The target is a KTSC domain-containing protein from Modestobacter.

Target sequence: MRRAHVQSSSVRSVGYDLDSQVLQLEFVDGGVYDYLDVPPEEALAMLESASIGRYVNTSIKPRFRCRPVRRAA

Starting nanobody, numbered sequentially along the chain: EVQLVESGGGLVQPGGSLRLSCAASGFTGRPILMGWFRQAPGQEREFVALIDTDSGATDYSDSARGRFTISRDNAKNTVYLQMNSLKPEDTGVYFCAAMGGNAGPDPYGRFYWGQGTQVTVSS

The predicted pose of the binder on its target:
Amino acid sequence: MRRAHVQSSSVRSVGYDLDSQVLQLEFVDGGVYDYLDVPPEEALAMLESASIGRYVNTSIKPRFRCRPVRRAA
Amino acid sequence: EVQLVESGGGLVQPGGSLRLSCAASGFTGRPILMGWFRQAPGQEREFVALIDTDSGATDYSDSARGRFTISRDNAKNTVYLQMNSLKPEDTGVYFCAAMGGNAGPDPYGRFYWGQGTQVTVSS
């Protein structure tokens, strides 16, 4: 999945696959996680938000199941 | 400089069709998603359609599904919205959006909006 770098203290890059509805987040510590069944409206809202990290912590992590792609060392 | 330039708006009778175009230029990093939003006077901007710039997968709002089709021409860096069976409630300014693309000296992807094109459905 292709990711775009974003300006955030906690998130290094963001990818989204519209077909599978998977939101992929790379965190600055190196961890990469897939968030499952994320509606495109949520991915849009996150990317447009004033703080991607805050949006992730308040709106993504509590609401969507995730799986690791690569764990932080 | 990133530019999203919409065209194809106009006045059309109910039941008619329009094809909107959004020409994208100035990106060094291609957006992850592109799409269309609309705003009627006195209302908030609402989602209409999205397309994944890699896979070509699409998603539509309930009001657009079955009537509107989003498509992409990679060779022209252009996204289209074919609107059929238009209704007066489709009236509004239609904005192109691009998400996760970059064009600045830093590598960061951002959310970009076009200037909008007016669509009016009236008899």

All structures and binding outcomes here are computed predictions, and none comes from an assay.

The first variant carries p.Asp54Tyr, replacing a binder CDR2 aspartate that forms a salt bridge with target Arg2. In this variant, predicted recognition of the target is far poorer. No reliable pose emerges, but losing the charge pair and adding a bulky ring may both contribute. The starting design remains the incumbent, the best so far.

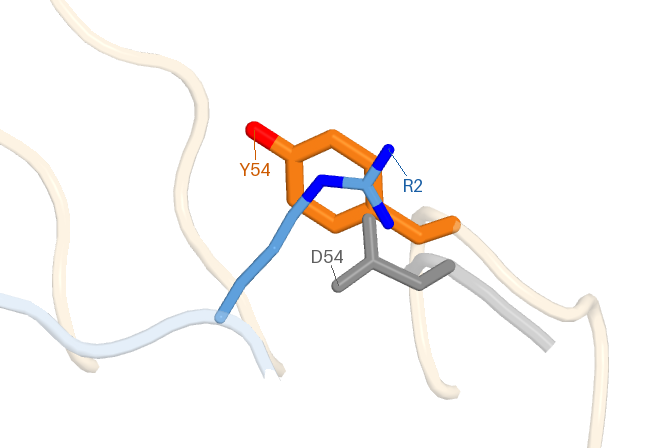
Close-up of p.Asp54Tyr beside target Arg2, with the old side chain gray, the new one orange and the target's residues blue. These views use one predicted model apiece and draw its polar contacts as dashes; the text goes by what most predictions agree on, which may be fewer bonds.

In CDR3, p.Gly100Trp replaces a glycine that only grazes target Ala4. Put simply, the mutation is predicted to make this binder stick far less tightly. Its placement on the target becomes uncertain, perhaps because the indole has no room or the loop needs glycine's flexibility.

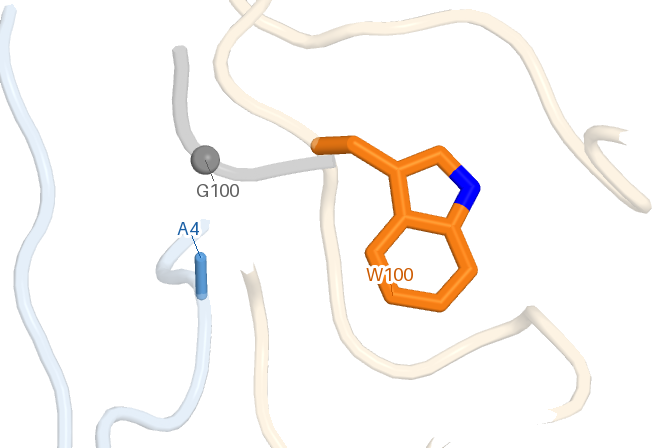
The p.Gly100Trp mutation beside target Ala4.

The mutation p.Tyr108Pro removes a CDR3 ring that lies against target His5, Val6 and Gln7. What it produces is essentially unaltered predicted binding, and the incumbent stays. Proline still meets target Val6 and Gln7, so the ring seems dispensable. Elsewhere, binder Met99 gains target Val14, while binder Leu33 and Leu50 lose target Leu18 and Leu44, respectively.

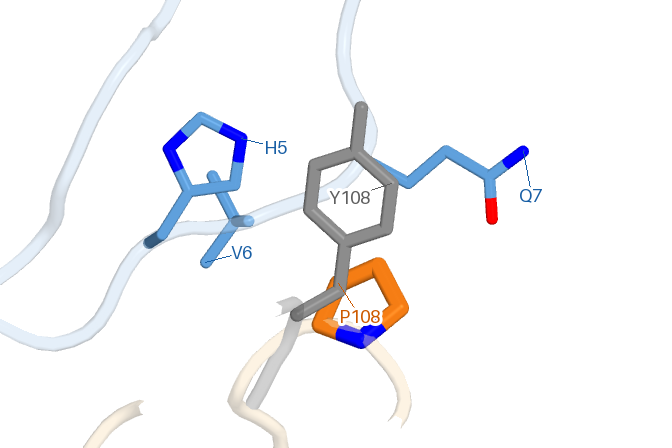
The p.Tyr108Pro mutation with target His5, Val6 and Gln7.

In p.Ile32Val/p.Leu50Phe, the original CDR1 isoleucine brushes target Arg2, Ala4 and Val14 through Tyr16, while the CDR2 leucine rests on target Pro40 and Leu44. The outcome for modelled engagement is a large loss, with no dependable pose. Phenylalanine may crowd the target helix, or valine may support CDR1 less well, but the two effects cannot be separated.

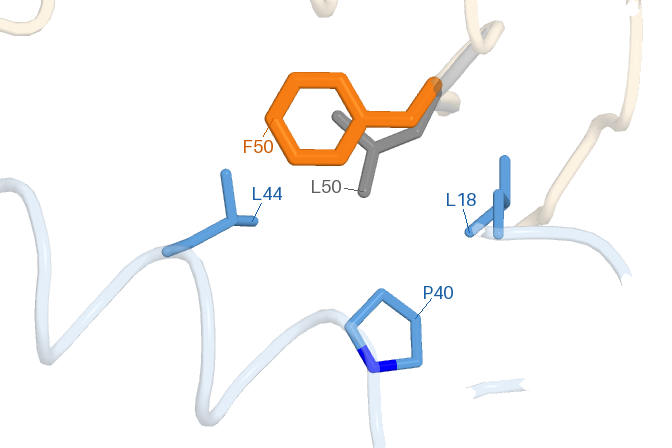
The p.Leu50Phe mutation, laid onto the earlier design's pose, with target Leu18, Pro40 and Leu44.

The pair p.Met99Arg/p.Phe111Val changes two CDR3 residues that cover target Leu44 and Leu47, the phenylalanine also reaching target Glu48. It renders the binder far less potent in predicted binding, and the complex cannot be modelled with confidence. A charge against exposed leucines is a plausible cause, although this variant alone cannot assign blame.

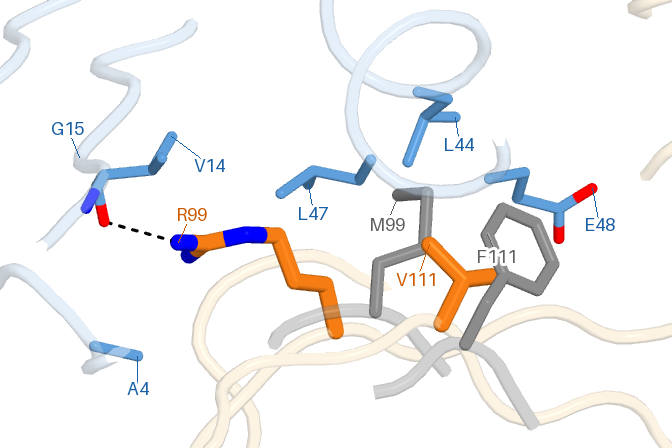
The p.Met99Arg/p.Phe111Val pair with target residues including Val14, Leu44, Leu47 and Glu48.

With p.Asp52Tyr, CDR2 exchanges an aspartate that touches target Leu18 and hydrogen bonds to its backbone, while sitting near the like charge of target Asp17. In simulations of the complex, this variant is predicted to bind far less favorably than the incumbent. No trustworthy pose results. The aspartate's small size and hydrogen bond may be worth more than relief from repulsion.

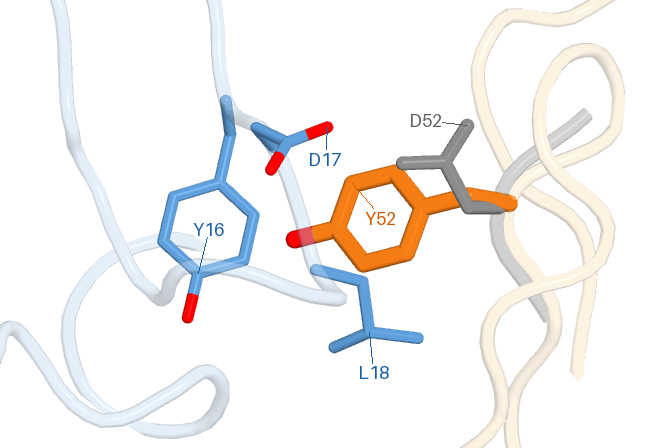
The p.Asp52Tyr mutation, laid onto the earlier design's pose, with target Tyr16, Asp17 and Leu18.

Next, p.Asp54Pro replaces the CDR2 salt-bridge partner of target Arg2 with proline. Predicted recognition of the target is far poorer in this variant, and its docking is uncertain. Proline cannot pair with arginine and also restricts the backbone, so either lost charge or an altered loop could be responsible.

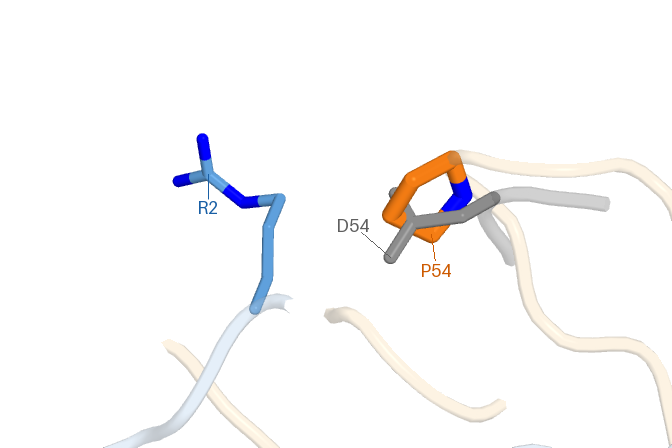
The p.Asp54Pro mutation beside target Arg2.

In CDR3, p.Gly109Leu adds a side chain to a residue whose backbone hydrogen bonds to that of target His5. Put simply, it makes the modelled binder stick far more tightly. Leucine keeps that bond and nestles against target Ala4, Val6, Val14 and Leu47, probably filling a hydrophobic hollow that glycine leaves empty. Target Leu44 also gains contact with binder Trp113 and loses it with binder Leu50. This variant becomes the incumbent.

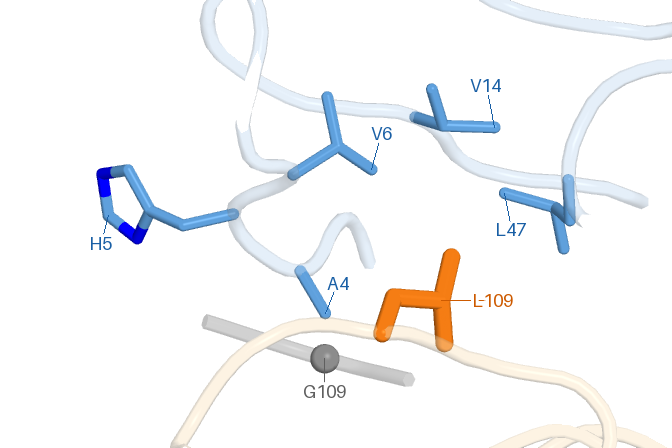
The p.Gly109Leu mutation with target Ala4, His5, Val6, Val14 and Leu47.

On its own, p.Phe111Val shrinks a CDR3 side chain that now contacts target Leu44 and Leu47. What it produces is tighter predicted binding, and it is carried forward. Valine retains both leucines and adds target Glu48. Binder Met99 picks up target Leu44 and binder Arg110 hydrogen bonds to target Gln7, though binder Asp59 nears the like charge of target Glu41. The smaller residue may let the loop settle more closely.

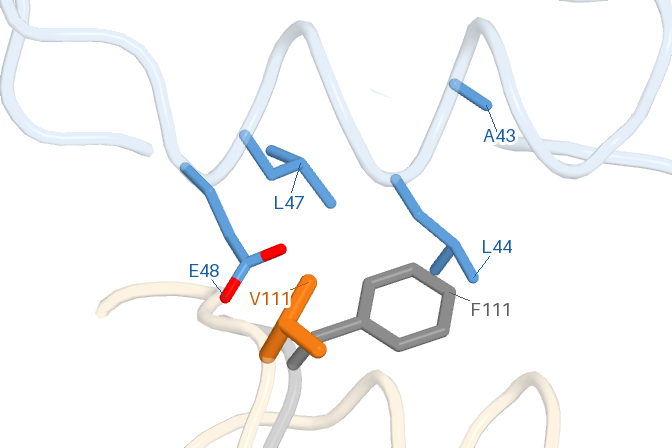
The p.Phe111Val mutation with target Ala43, Leu44, Leu47 and Glu48.

The mutation p.Ala57Asn enlarges a CDR2 alanine that sits against target Asp19. The outcome for computed engagement is a loss. Asparagine touches the same residue without gaining a hydrogen bond, and the bond from binder Arg110 to target Gln7 disappears. Partly burying an amide without a partner may account for the cost.

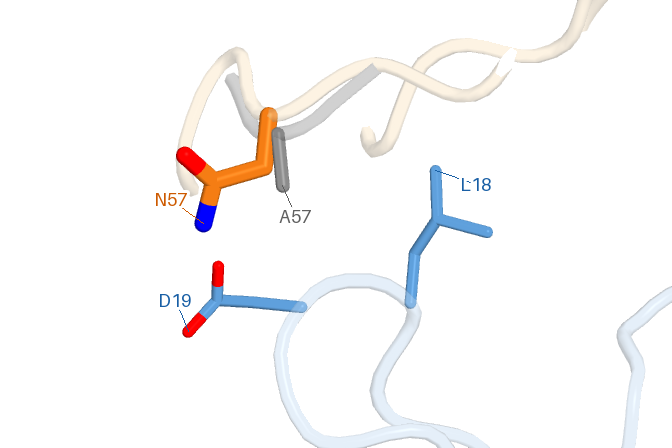
The p.Ala57Asn mutation with target Leu18 and Asp19.

With p.Arg110His, histidine replaces the CDR3 arginine that hydrogen bonds to target Gln7. The mutation is predicted to render the binder far less potent at binding. Histidine makes no lasting target contact, presumably because it lacks arginine's reach. Binder Asp59 is no longer close to target Glu41, but any relief from repulsion fails to compensate.

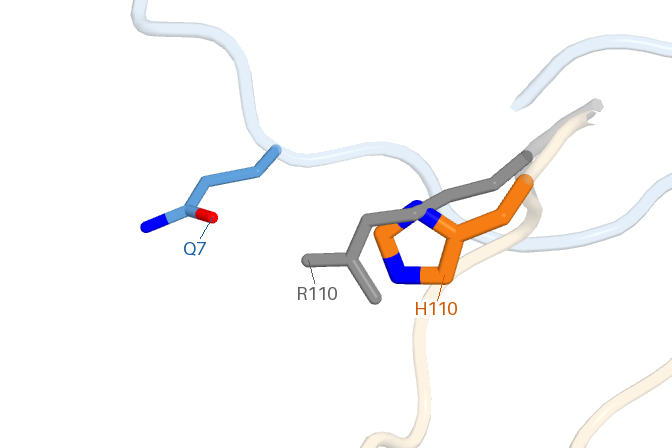
The p.Arg110His mutation beside target Gln7.

The pair p.Asp54Trp/p.Tyr108Asn alters the CDR2 aspartate paired with target Arg2 and the CDR3 tyrosine lying along target His5, Val6 and Gln7. In simulations, this variant is predicted to bind less favorably than the incumbent. Tryptophan leans on target Arg2 without a salt bridge, while asparagine keeps target His5 and Val6 and hydrogen bonds to Gln7. Hydrogen bonds from binder Arg30 to target Arg2 and binder Arg110 to target Gln7 vanish. The lost polar contacts may outweigh the gains, though neither mutation is isolated.

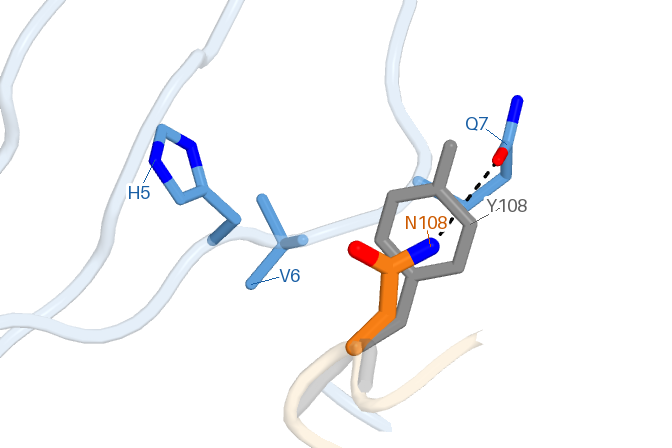
The p.Tyr108Asn mutation with target His5, Val6 and Gln7.

Back in CDR2, p.Ala57Asp replaces the alanine touching target Asp19. In this variant, modelled recognition is poorer. The aspartate keeps that contact but brings its negative charge near target Asp17 and Asp19, making repulsion a likely contributor. Among other shifts, binder Leu50 gains target Leu18 and binder Arg30 loses its backbone bond to target Arg2. Both polar replacements suggest that a small, nonpolar side chain suits this position.

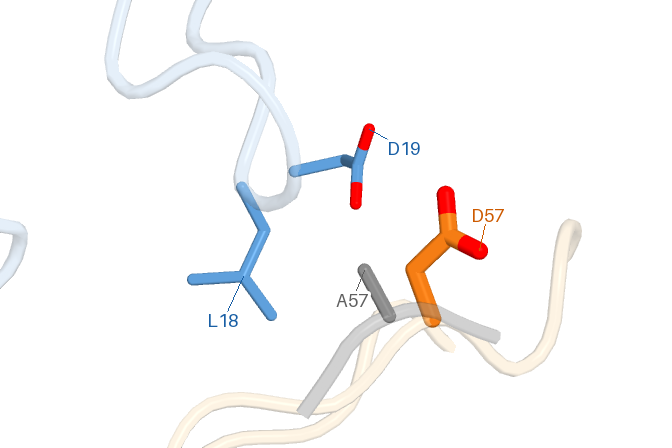
The p.Ala57Asp mutation with target Leu18 and Asp19.

The mutation p.Pro107Gln changes a CDR3 proline in glancing contact with target His5. Put simply, the binder is expected to stick less tightly. Glutamine finds no steady partner on the target, and binder Arg110 loses its bond to target Gln7. Proline may serve mainly to hold the loop in shape for its neighbors.

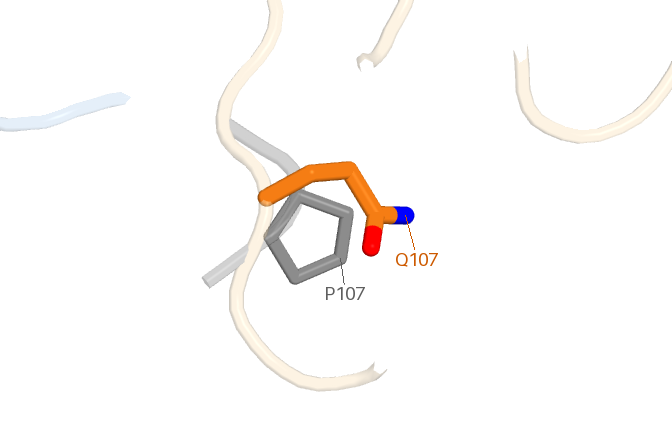
Close-up of p.Pro107Gln, with no target residue near enough to be drawn.

In p.Asp54Ala/p.Val111Lys, the residues replaced are the CDR2 partner of target Arg2 and the CDR3 valine against target Leu44, Leu47 and Glu48. The outcome for predicted engagement is a large loss. Alanine has no stable target contact. Lysine forms a salt bridge with target Glu48 and keeps Leu44 but gives up Leu47, and binder Trp113 stops resting on that glutamate. The new charge pair apparently cannot repay the combined losses, whose separate shares are unknown.

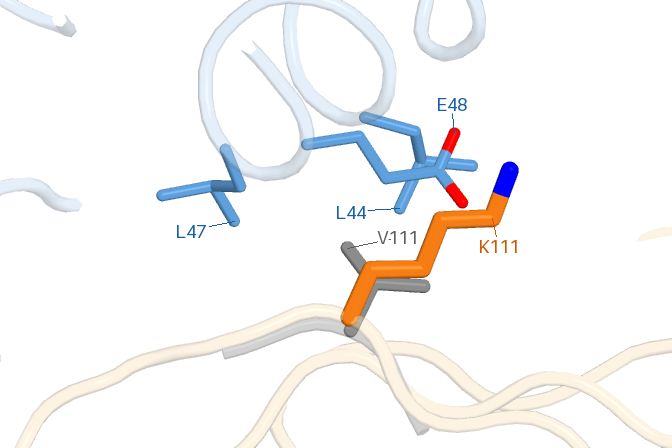
The p.Val111Lys mutation with target Leu44, Leu47 and Glu48.

With p.Met99Ile, a branched side chain replaces the CDR3 methionine on target Leu44 and Leu47. What this produces is weaker computed binding. Isoleucine touches both leucines too, and only the backbone bond between binder Arg30 and target Arg2 is lost, so the contacts explain little. Flexible methionine may simply fit better.

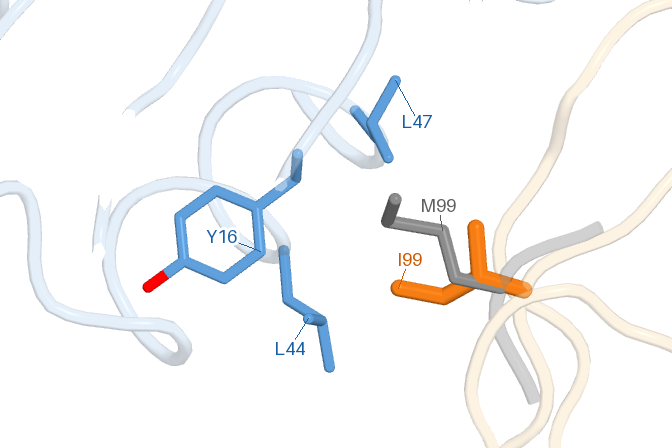
The p.Met99Ile mutation with target Tyr16, Leu44 and Leu47.

The pair p.Ile32Phe/p.Gly101Ile enlarges a CDR1 isoleucine that skims target Arg2 and Tyr16 and a CDR3 glycine with no persistent target contact. It renders the binder more potent in predicted binding, and both mutations join the incumbent. Phenylalanine lies against target Arg2 and Ala4, and the new isoleucine also meets Ala4. Binder Leu50 gains target Leu18, while binder Asp59 leaves target Glu41 and hydrogen bonds to Gln21. Target Arg2 loses its bonds to binder Arg30 and Asp54, so that salt bridge is not essential here. Added nonpolar contact probably helps, but neither mutation can be credited alone.

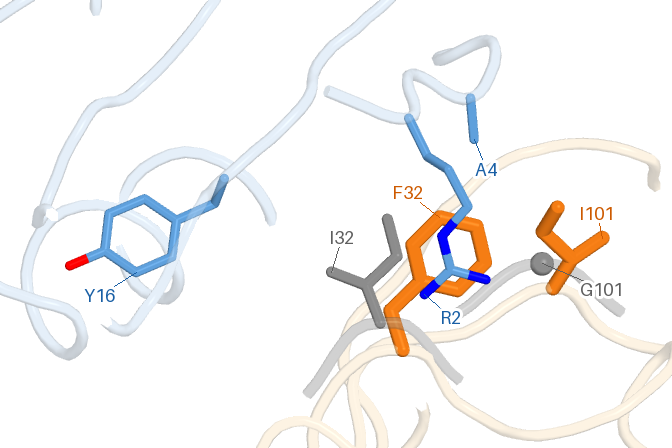
The p.Ile32Phe/p.Gly101Ile pair with target Arg2, Ala4 and Tyr16.

Taken singly, p.Met99Arg replaces the CDR3 methionine covering target Leu44 and Leu47. From simulations of the complex, this variant is expected to bind far less favorably than the incumbent, and it adopts no convincing pose. Burying a charge on this hydrophobic surface is the likely penalty, and it could also explain the earlier result for p.Met99Arg/p.Phe111Val.

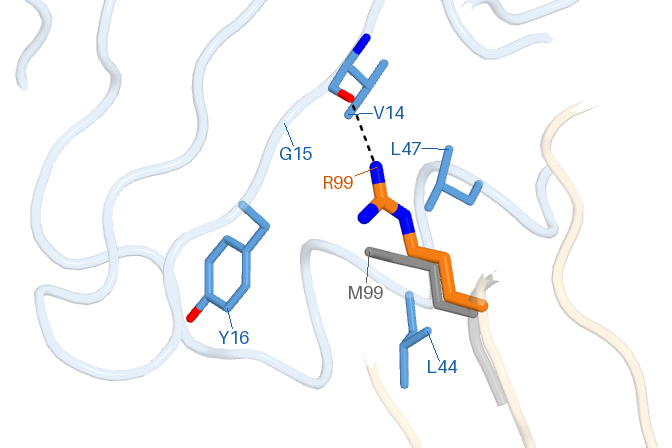
The p.Met99Arg mutation with target Val14, Gly15, Tyr16, Leu44 and Leu47.

The best design overall carries p.Ile32Phe/p.Gly101Ile/p.Gly109Leu/p.Phe111Val. It is predicted to bind far better than the start, with a confidently modelled interface.

Final sequence: EVQLVESGGGLVQPGGSLRLSCAASGFTGRPFLMGWFRQAPGQEREFVALIDTDSGATDYSDSARGRFTISRDNAKNTVYLQMNSLKPEDTGVYFCAAMGINAGPDPYLRVYWGQGTQVTVSS

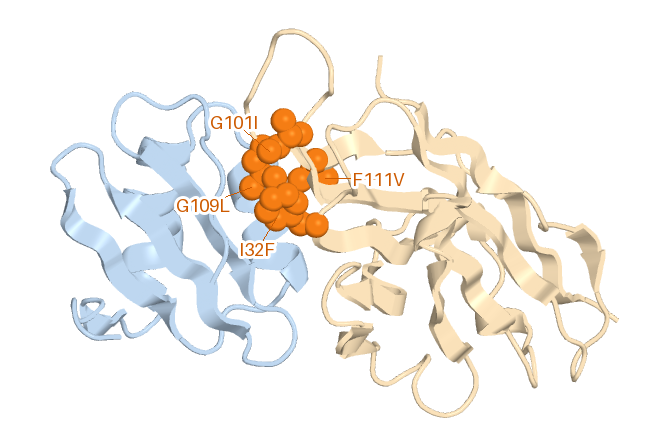
The whole final complex, with the target pale blue, the binder pale orange and side chains that differ from the start as orange spheres.

The predictions favor a binder that covers the target's nonpolar surface at Ala4, Val14, Leu44 and Leu47 with well-fitted hydrophobic side chains. In CDR3, that means leucine at 109, with its backbone bond to target His5, flexible methionine at 99 and compact valine at 111. Binder Phe32 and Ile101, favored as a pair, extend the coverage around target Arg2 and Ala4. Binder Leu33, Phe37, Phe47 and Trp113 also line the interface, though no variant tests them.

Around this core, the predictions favor keeping binder Arg110 to reach target Gln7, along with Pro107, Gly100, a small Ala57 and the aspartates at 52 and 54, while position 108 tolerates proline in the starting design. They disfavor arginine or isoleucine at 99, bulky rings at 52, 54 or 100, and an amide or acid at 57 beside target Asp19. Phenylalanine at 50 and lysine at 111 also look unfavorable, although each is seen only alongside another mutation.